User: What surface does this nanobody cover on its target, a Eubacteriales protein containing the Defence against restriction A C-terminal domain?

Target: MEKNAGYVIRESVLFDNKRGFAIAEHGNPKVPAPFVTWQFAEENGRRDYYWGHYHADEASAQKDFKDRAADYKRMYKVQEVKPRTIAQQMKEAAKLAEADRGRAAPKKTTPDRGDR

Starting nanobody: AVQLQASGGGFVQPGGSLRLSCAASGFSVSTYVMGWFRQAPGKEREFVSAIMWYDGNTYYADSVKGRFTISRDNSKNTVYLQMNSLRAEDTATYYCAASSKDAGFYPEYYDYWGQGTQVTVSS

The two are predicted to dock like this:
């Protein structure tokens, strides 16, 4: 079960440019916003989550998650990487290599949080 | 070097108001998640409020909602906490903090901390 910043990742969408979106829920109901949506960048099997939108209820987080993913797909003209069978996953992994061809991960430096 | 300097604390009667300031240097408040935390003697540091740089959204602990307002002034590189309708339980040292990560509402996710400013609410 994947966690980030105390939130459990419930659902994610990965695009073919190694970017995606996730929706997560905090197990502690005393946090100010128990739901969050994140964009992420995937590299070497690891995900960096950033630009969180924090929500008080699940419905608003679900809408935001879907909207963020849909807007990104349209803007960057990417396709969702859908789950595949184990055989399909092994075949694709043999072809793919881990590196994203030519697309740089977003910068996480303090003064330059990247272009959006 | 990164520095955060909180000011504006003081003594106030219940129902009163104070405005805290957090002046930042070494980075721009427009590119960090900025937060306010507070700590009363013998208690753990607790979240008060945060403002997210990338969408401008603000968040508040339940105990302060409707009474406190976080804001920022990018031209002065300063974050504010307007505190209205103050109560005795608001008595604490107030700290401003900055996170280079888009972290949650816990102190361990903030990289830089100010010295704090004392707020005392007494009748």
């Amino acid at each position: 079960m994947e966690k980030n910043a105390g939130y459990v990742i419930r659902e994610s969408v990965l695009f073919d440019n190694k970017r995606g979106f996730a929706i997560a829920e905090h197990g502690n109901p005393k946090v100010p916003a128990p739901f969050v949506t994140w964009q992420f960048a995937e590299e070497n099997g690891r995900r960096d989550y950033y630009w969180g939108h924090y929500h008080a209820d699940e419905a608003s987080a679900q809408k935001d998650f879907k909207d963020r993913a849909a807007d990104y797909k349209r803007m960057y003209k990417v396709q969702e990487v859908k789950p595949r069978t184990i055989a399909q996953q092994m075949k694709e992994a043999a072809k793919l290599a881990e590196a994203d061809r030519g697309r740089a991960a977003p910068k996480k430096t303090t003064p330059d949080r990247g272009d959006r | 070097a990164v520095q955060l300097q909180a000011s504006g604390g003081g003594f106030v009667q219940p129902g009163g108001s104070l405005r805290l300031s957090c002046a930042a240097s070494g980075f721009s408040v427009s590119t960090y998640v900025m937060g306010w935390f507070r700590q009363a003697p013998g208690k753990e540091r607790e979240f008060v409020s945060a403002i997210m740089w990338y969408d401008g959204n603000t968040y508040y602990a339940d105990s302060v909602k409707g009474r406190f307002t976080i804001s920022r002034d990018n031209s002065k590189n300063t974050v504010y906490l307007q505190m209205n309708s103050l109560r005795a339980e608001d008595t604490a040292t107030y700290y401003c903090a900055a996170s280079s990560k888009d972290a949650g509402f816990y102190p361990e996710y903030y990289d830089y901390w100010g010295q704090g400013t004392q707020v005392t609410v007494s009748s």

Advisor: It covers a largely aromatic stretch of strand and loop from target Y50 to Y54, a loop patch at V31, P32 and A33, and nearby A5 and H26. All structures and binding effects here are computed predictions, not laboratory measurements. Numbering runs sequentially along each chain rather than following an antibody scheme, and both chains have a Y54.

User: What does Y106F do in the binder's CDR3?

Advisor: Predicted affinity rises, and this becomes the working design. Removing the hydroxyl loses a hydrogen bond to target N28, but the ring still rests against H26 and V31. The ring appears to be the useful part.

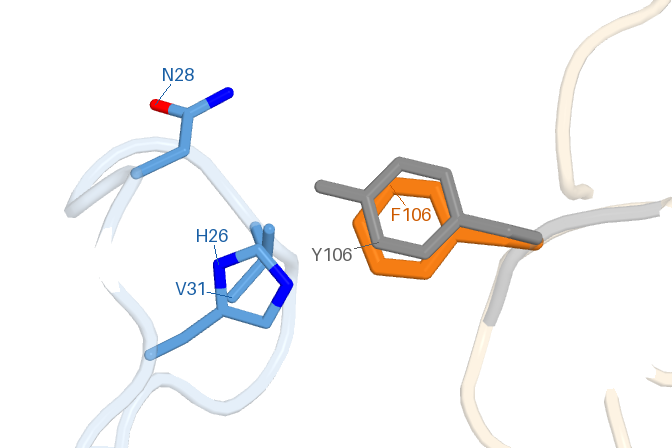
Y106F beside target H26, N28 and V31, with the old side chain gray, the new one orange and target residues blue. These views use one predicted model apiece and draw its polar contacts as dashes; some don't hold up in repeat predictions, and the text doesn't count them.

User: And Y54N, in CDR2?

Advisor: It ranks far worse. The binder's tyrosine lies against target W51 and G52 and hydrogen-bonds to the G52 backbone. The variant cannot be placed reliably, so blaming the lost ring is an inference.

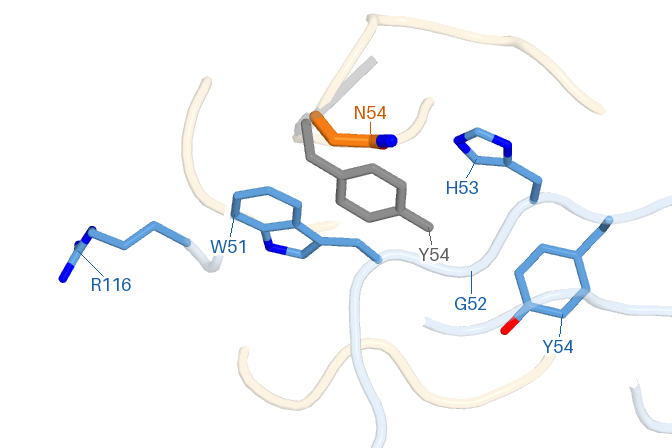
Y54N laid onto the earlier pose, near target W51 and G52.

User: What about M52Y/F105V, spanning CDR2 and CDR3?

Advisor: Predicted binding is greatly reduced, with no dependable pose. Both original residues touch target Y54, and binder F105 also covers target P32 and A33. Tyrosine may crowd the site or valine may underfill it, but their effects cannot be separated.

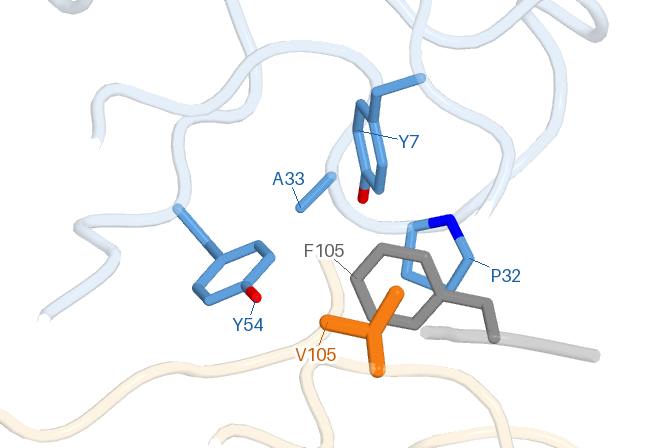
F105V with target Y7, P32, A33 and Y54.

User: How does D102Q fare in CDR3?

Advisor: It ranks worse. In the working design, aspartate hydrogen-bonds to target W38, Y54 and the G52 backbone. The longer, neutral glutamine instead leans on target W38 and Y50, apparently a poor exchange for those bonds.

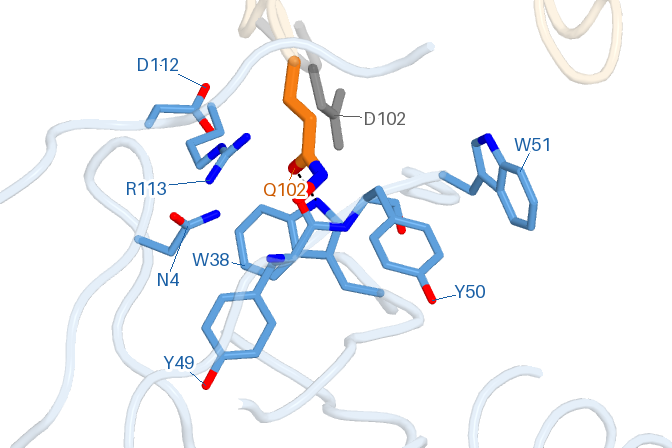
D102Q with target W38, Y50 and W51.

User: What happens with Y54L in the binder?

Advisor: Predicted affinity falls sharply, and the pose is uncertain. Leucine is hydrophobic but has neither ring nor hydroxyl, suggesting that greasiness alone is not enough against target W51 and G52.

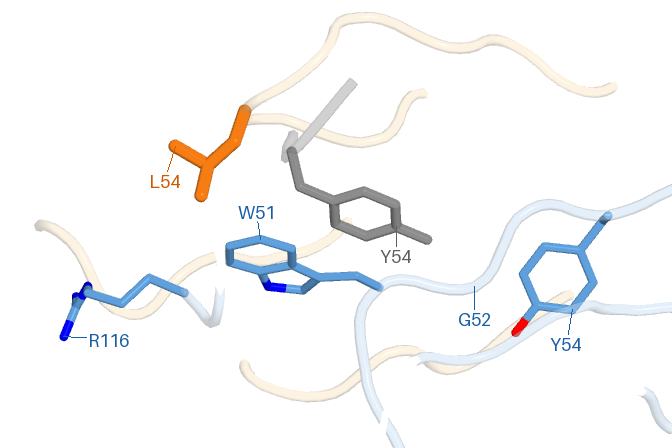
Y54L overlaid on the earlier pose, beside target W51 and G52.

User: And G104I, in CDR3?

Advisor: This swap is predicted to improve binding and joins Y106F in the working design. Glycine only grazes target Y54, whereas isoleucine packs against it, plausibly burying more of the aromatic ring.

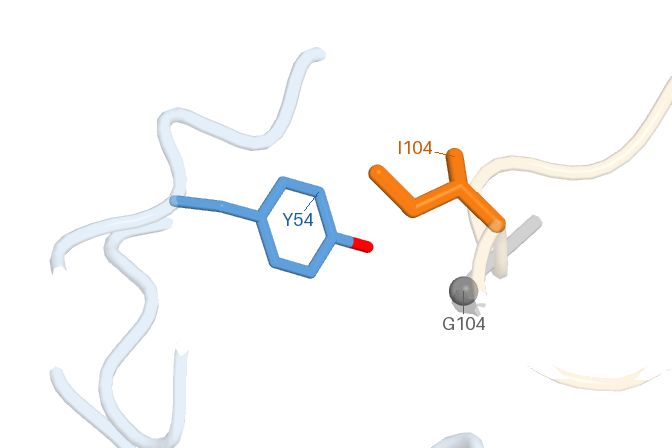
G104I beside target Y54.

User: What does D102L do?

Advisor: It is predicted to be strongly deleterious. Binder D102 now touches target W51 and hydrogen-bonds to the W51 and G52 backbone, while its own backbone bonds to target Y54. Leucine yields no trustworthy pose, perhaps because its side chain cannot form hydrogen bonds.

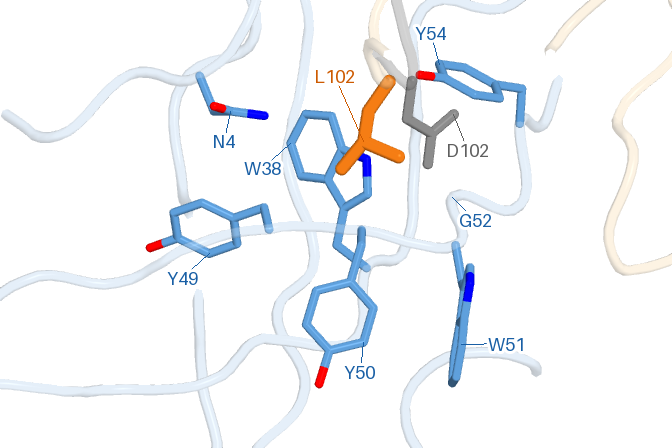
D102L set on the earlier pose, near target W51, G52 and Y54.

User: How about P107A, also in CDR3?

Advisor: The design ranks far worse and has no reliable placement. Contacts do not explain this, since the proline makes no consistent contact with the target. Its rigid ring may help shape the loop.

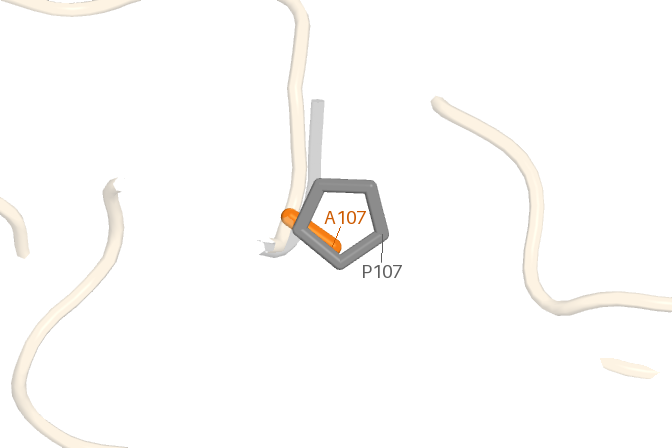
P107A on the earlier pose, with no target residue close enough to draw.

User: And D102I?

Advisor: Predicted affinity falls steeply, leaving the pose unresolved. Like leucine, isoleucine offers no polar group to the backbone of target W51 and G52. Together with glutamine's result, this suggests a preference for a short, charged hydrogen-bond acceptor.

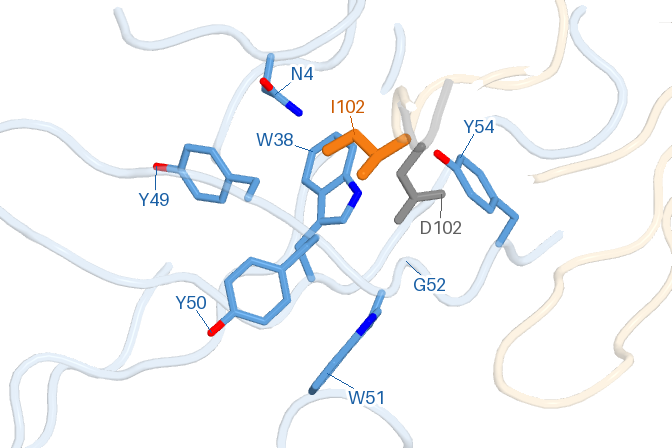
D102I laid onto the earlier pose, beside target W51, G52 and Y54.

User: What does Y54N do now that the binder carries I104?

Advisor: Again it ranks far worse, without a credible pose. The added CDR3 packing apparently cannot make up for the tyrosine's contacts with target W51 and G52.

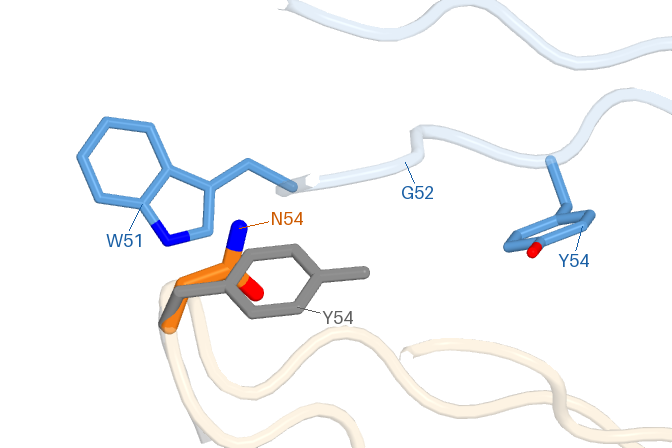
Y54N overlaid on the earlier pose, with target W51, G52 and Y54.

User: What about Y54H/Y109H?

Advisor: The pair is predicted to impair binding severely, and no dependable complex emerges. Histidine is smaller and more polar than tyrosine, which could weaken CDR2's hold on target W51 and G52, the packing of CDR3's Y109 on target A5, or both.

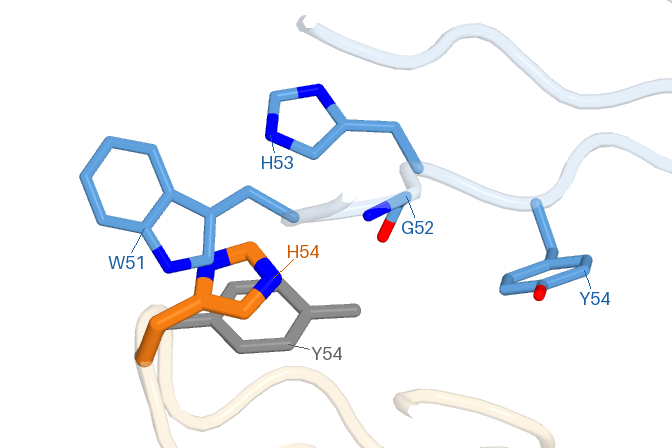
Y54H set on the earlier pose, near target W51, G52 and H53.

User: How does D55R fare in CDR2?

Advisor: Predicted binding is much reduced. Aspartate hydrogen-bonds to target H53, and arginine reverses the charge while adding length. Either could matter, but the variant's pose is too uncertain to tell.

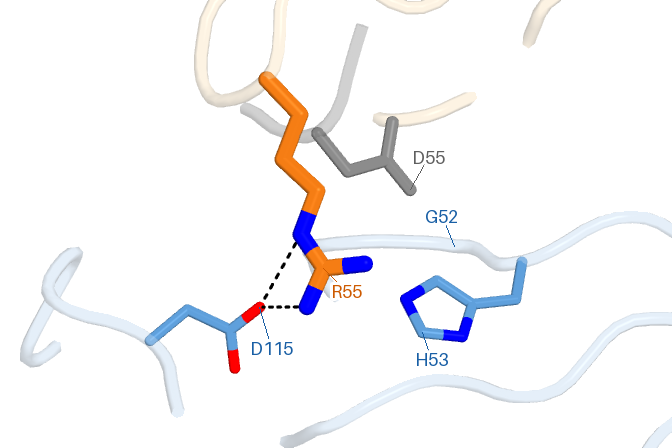
D55R with target G52, H53 and D115.

User: And A103L/I104P, in CDR3?

Advisor: The pair ranks better, and both swaps enter the working design. Alanine only brushes target A5 and Y54, whereas leucine settles against A5. Proline keeps isoleucine's contact with target Y54, although binder D102 loses its bond to the target G52 backbone. Added packing or a stiffer loop could explain the gain, but neither swap is tested alone.

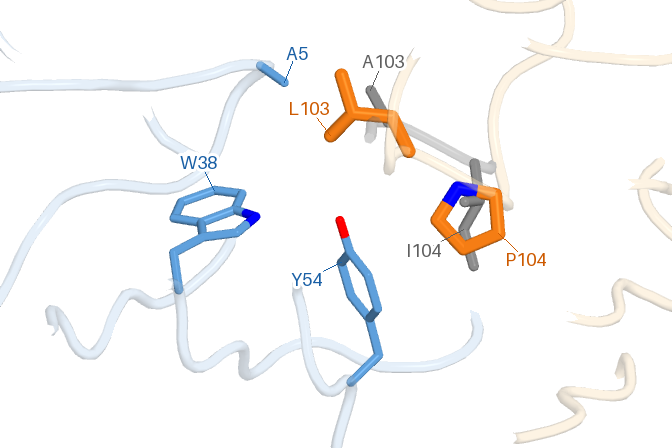
A103L/I104P with target A5, W38 and Y54.

User: What does Y32F/Y59S do?

Advisor: Predicted affinity falls a long way, with no reliable pose. Binder Y32 in CDR1 hardly reaches target R113, while Y59 in CDR2 rests on target Y54 and hydrogen-bonds to its backbone. That makes Y59S the likelier cause, though the pair cannot establish it.

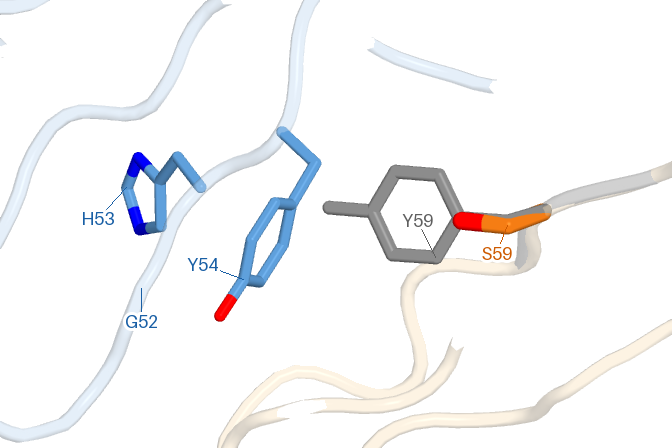
Y59S laid onto the earlier pose, near target G52, H53 and Y54.

User: What about Y54F/K101P?

Advisor: Predicted binding is essentially unchanged, so the working design stays as it is. Phenylalanine still lies against target W51 and G52, without the hydrogen bond. Neither residue at CDR3 position 101 contacts the target steadily, and binder W53 and D102 lose their contacts with target W51. The ring seems to matter more than its hydroxyl, although K101P could mask a cost.

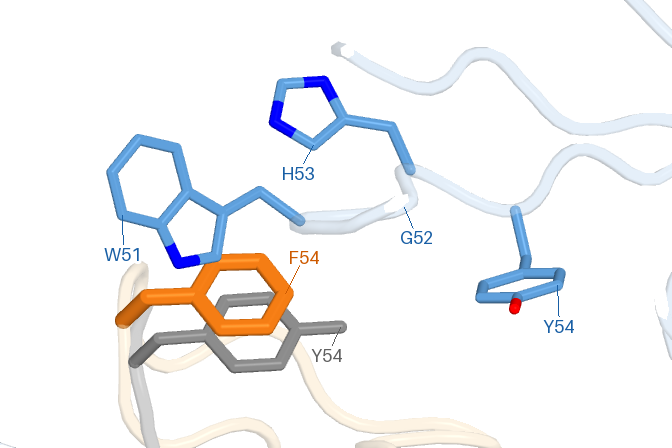
Y54F with target W51, G52 and H53.

User: And F106T?

Advisor: It is predicted to be deleterious. Phenylalanine now sits against target Y7 and V31, while the smaller threonine makes no lasting contact. Binder D102 gains a salt bridge to target R113, apparently too little to offset the missing ring.

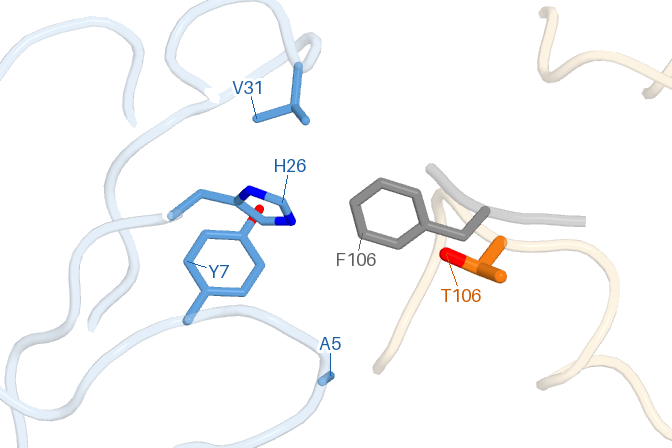
F106T with target Y7, H26 and V31.

User: Which design ranks best overall?

Advisor: The one carrying A103L/G104P/Y106F relative to the start. It ranks far better than the starting nanobody, and its predicted interface is moderately confident.

Final sequence: AVQLQASGGGFVQPGGSLRLSCAASGFSVSTYVMGWFRQAPGKEREFVSAIMWYDGNTYYADSVKGRFTISRDNSKNTVYLQMNSLRAEDTATYYCAASSKDLPFFPEYYDYWGQGTQVTVSS

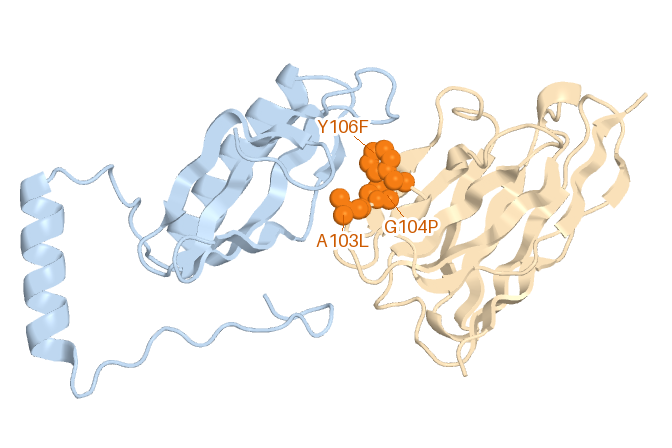
The whole final complex, target pale blue and binder pale orange, with side chains that differ from the start as orange spheres.

User: So what does this target want from a binder?

Advisor: The predictions favor hydrophobic packing around a few polar anchors. In CDR2, they favor a six-membered aromatic ring at 54 against target W51 and G52, and aspartate at 55 for target H53. In CDR3, they favor aspartate at 102 for the target W51 backbone, phenylalanine at 106 by target V31, and nonpolar side chains at 103 and 104 against target A5 and Y54, though leucine at 103 is seen only in a paired swap.

Binder M52, Y59, F105 and Y109 also look worth keeping, with the same caveat. The changes to avoid are replacing either aspartate, putting smaller side chains in place of the rings at binder 54 and 106, and removing binder P107, which appears to matter even without a steady target contact.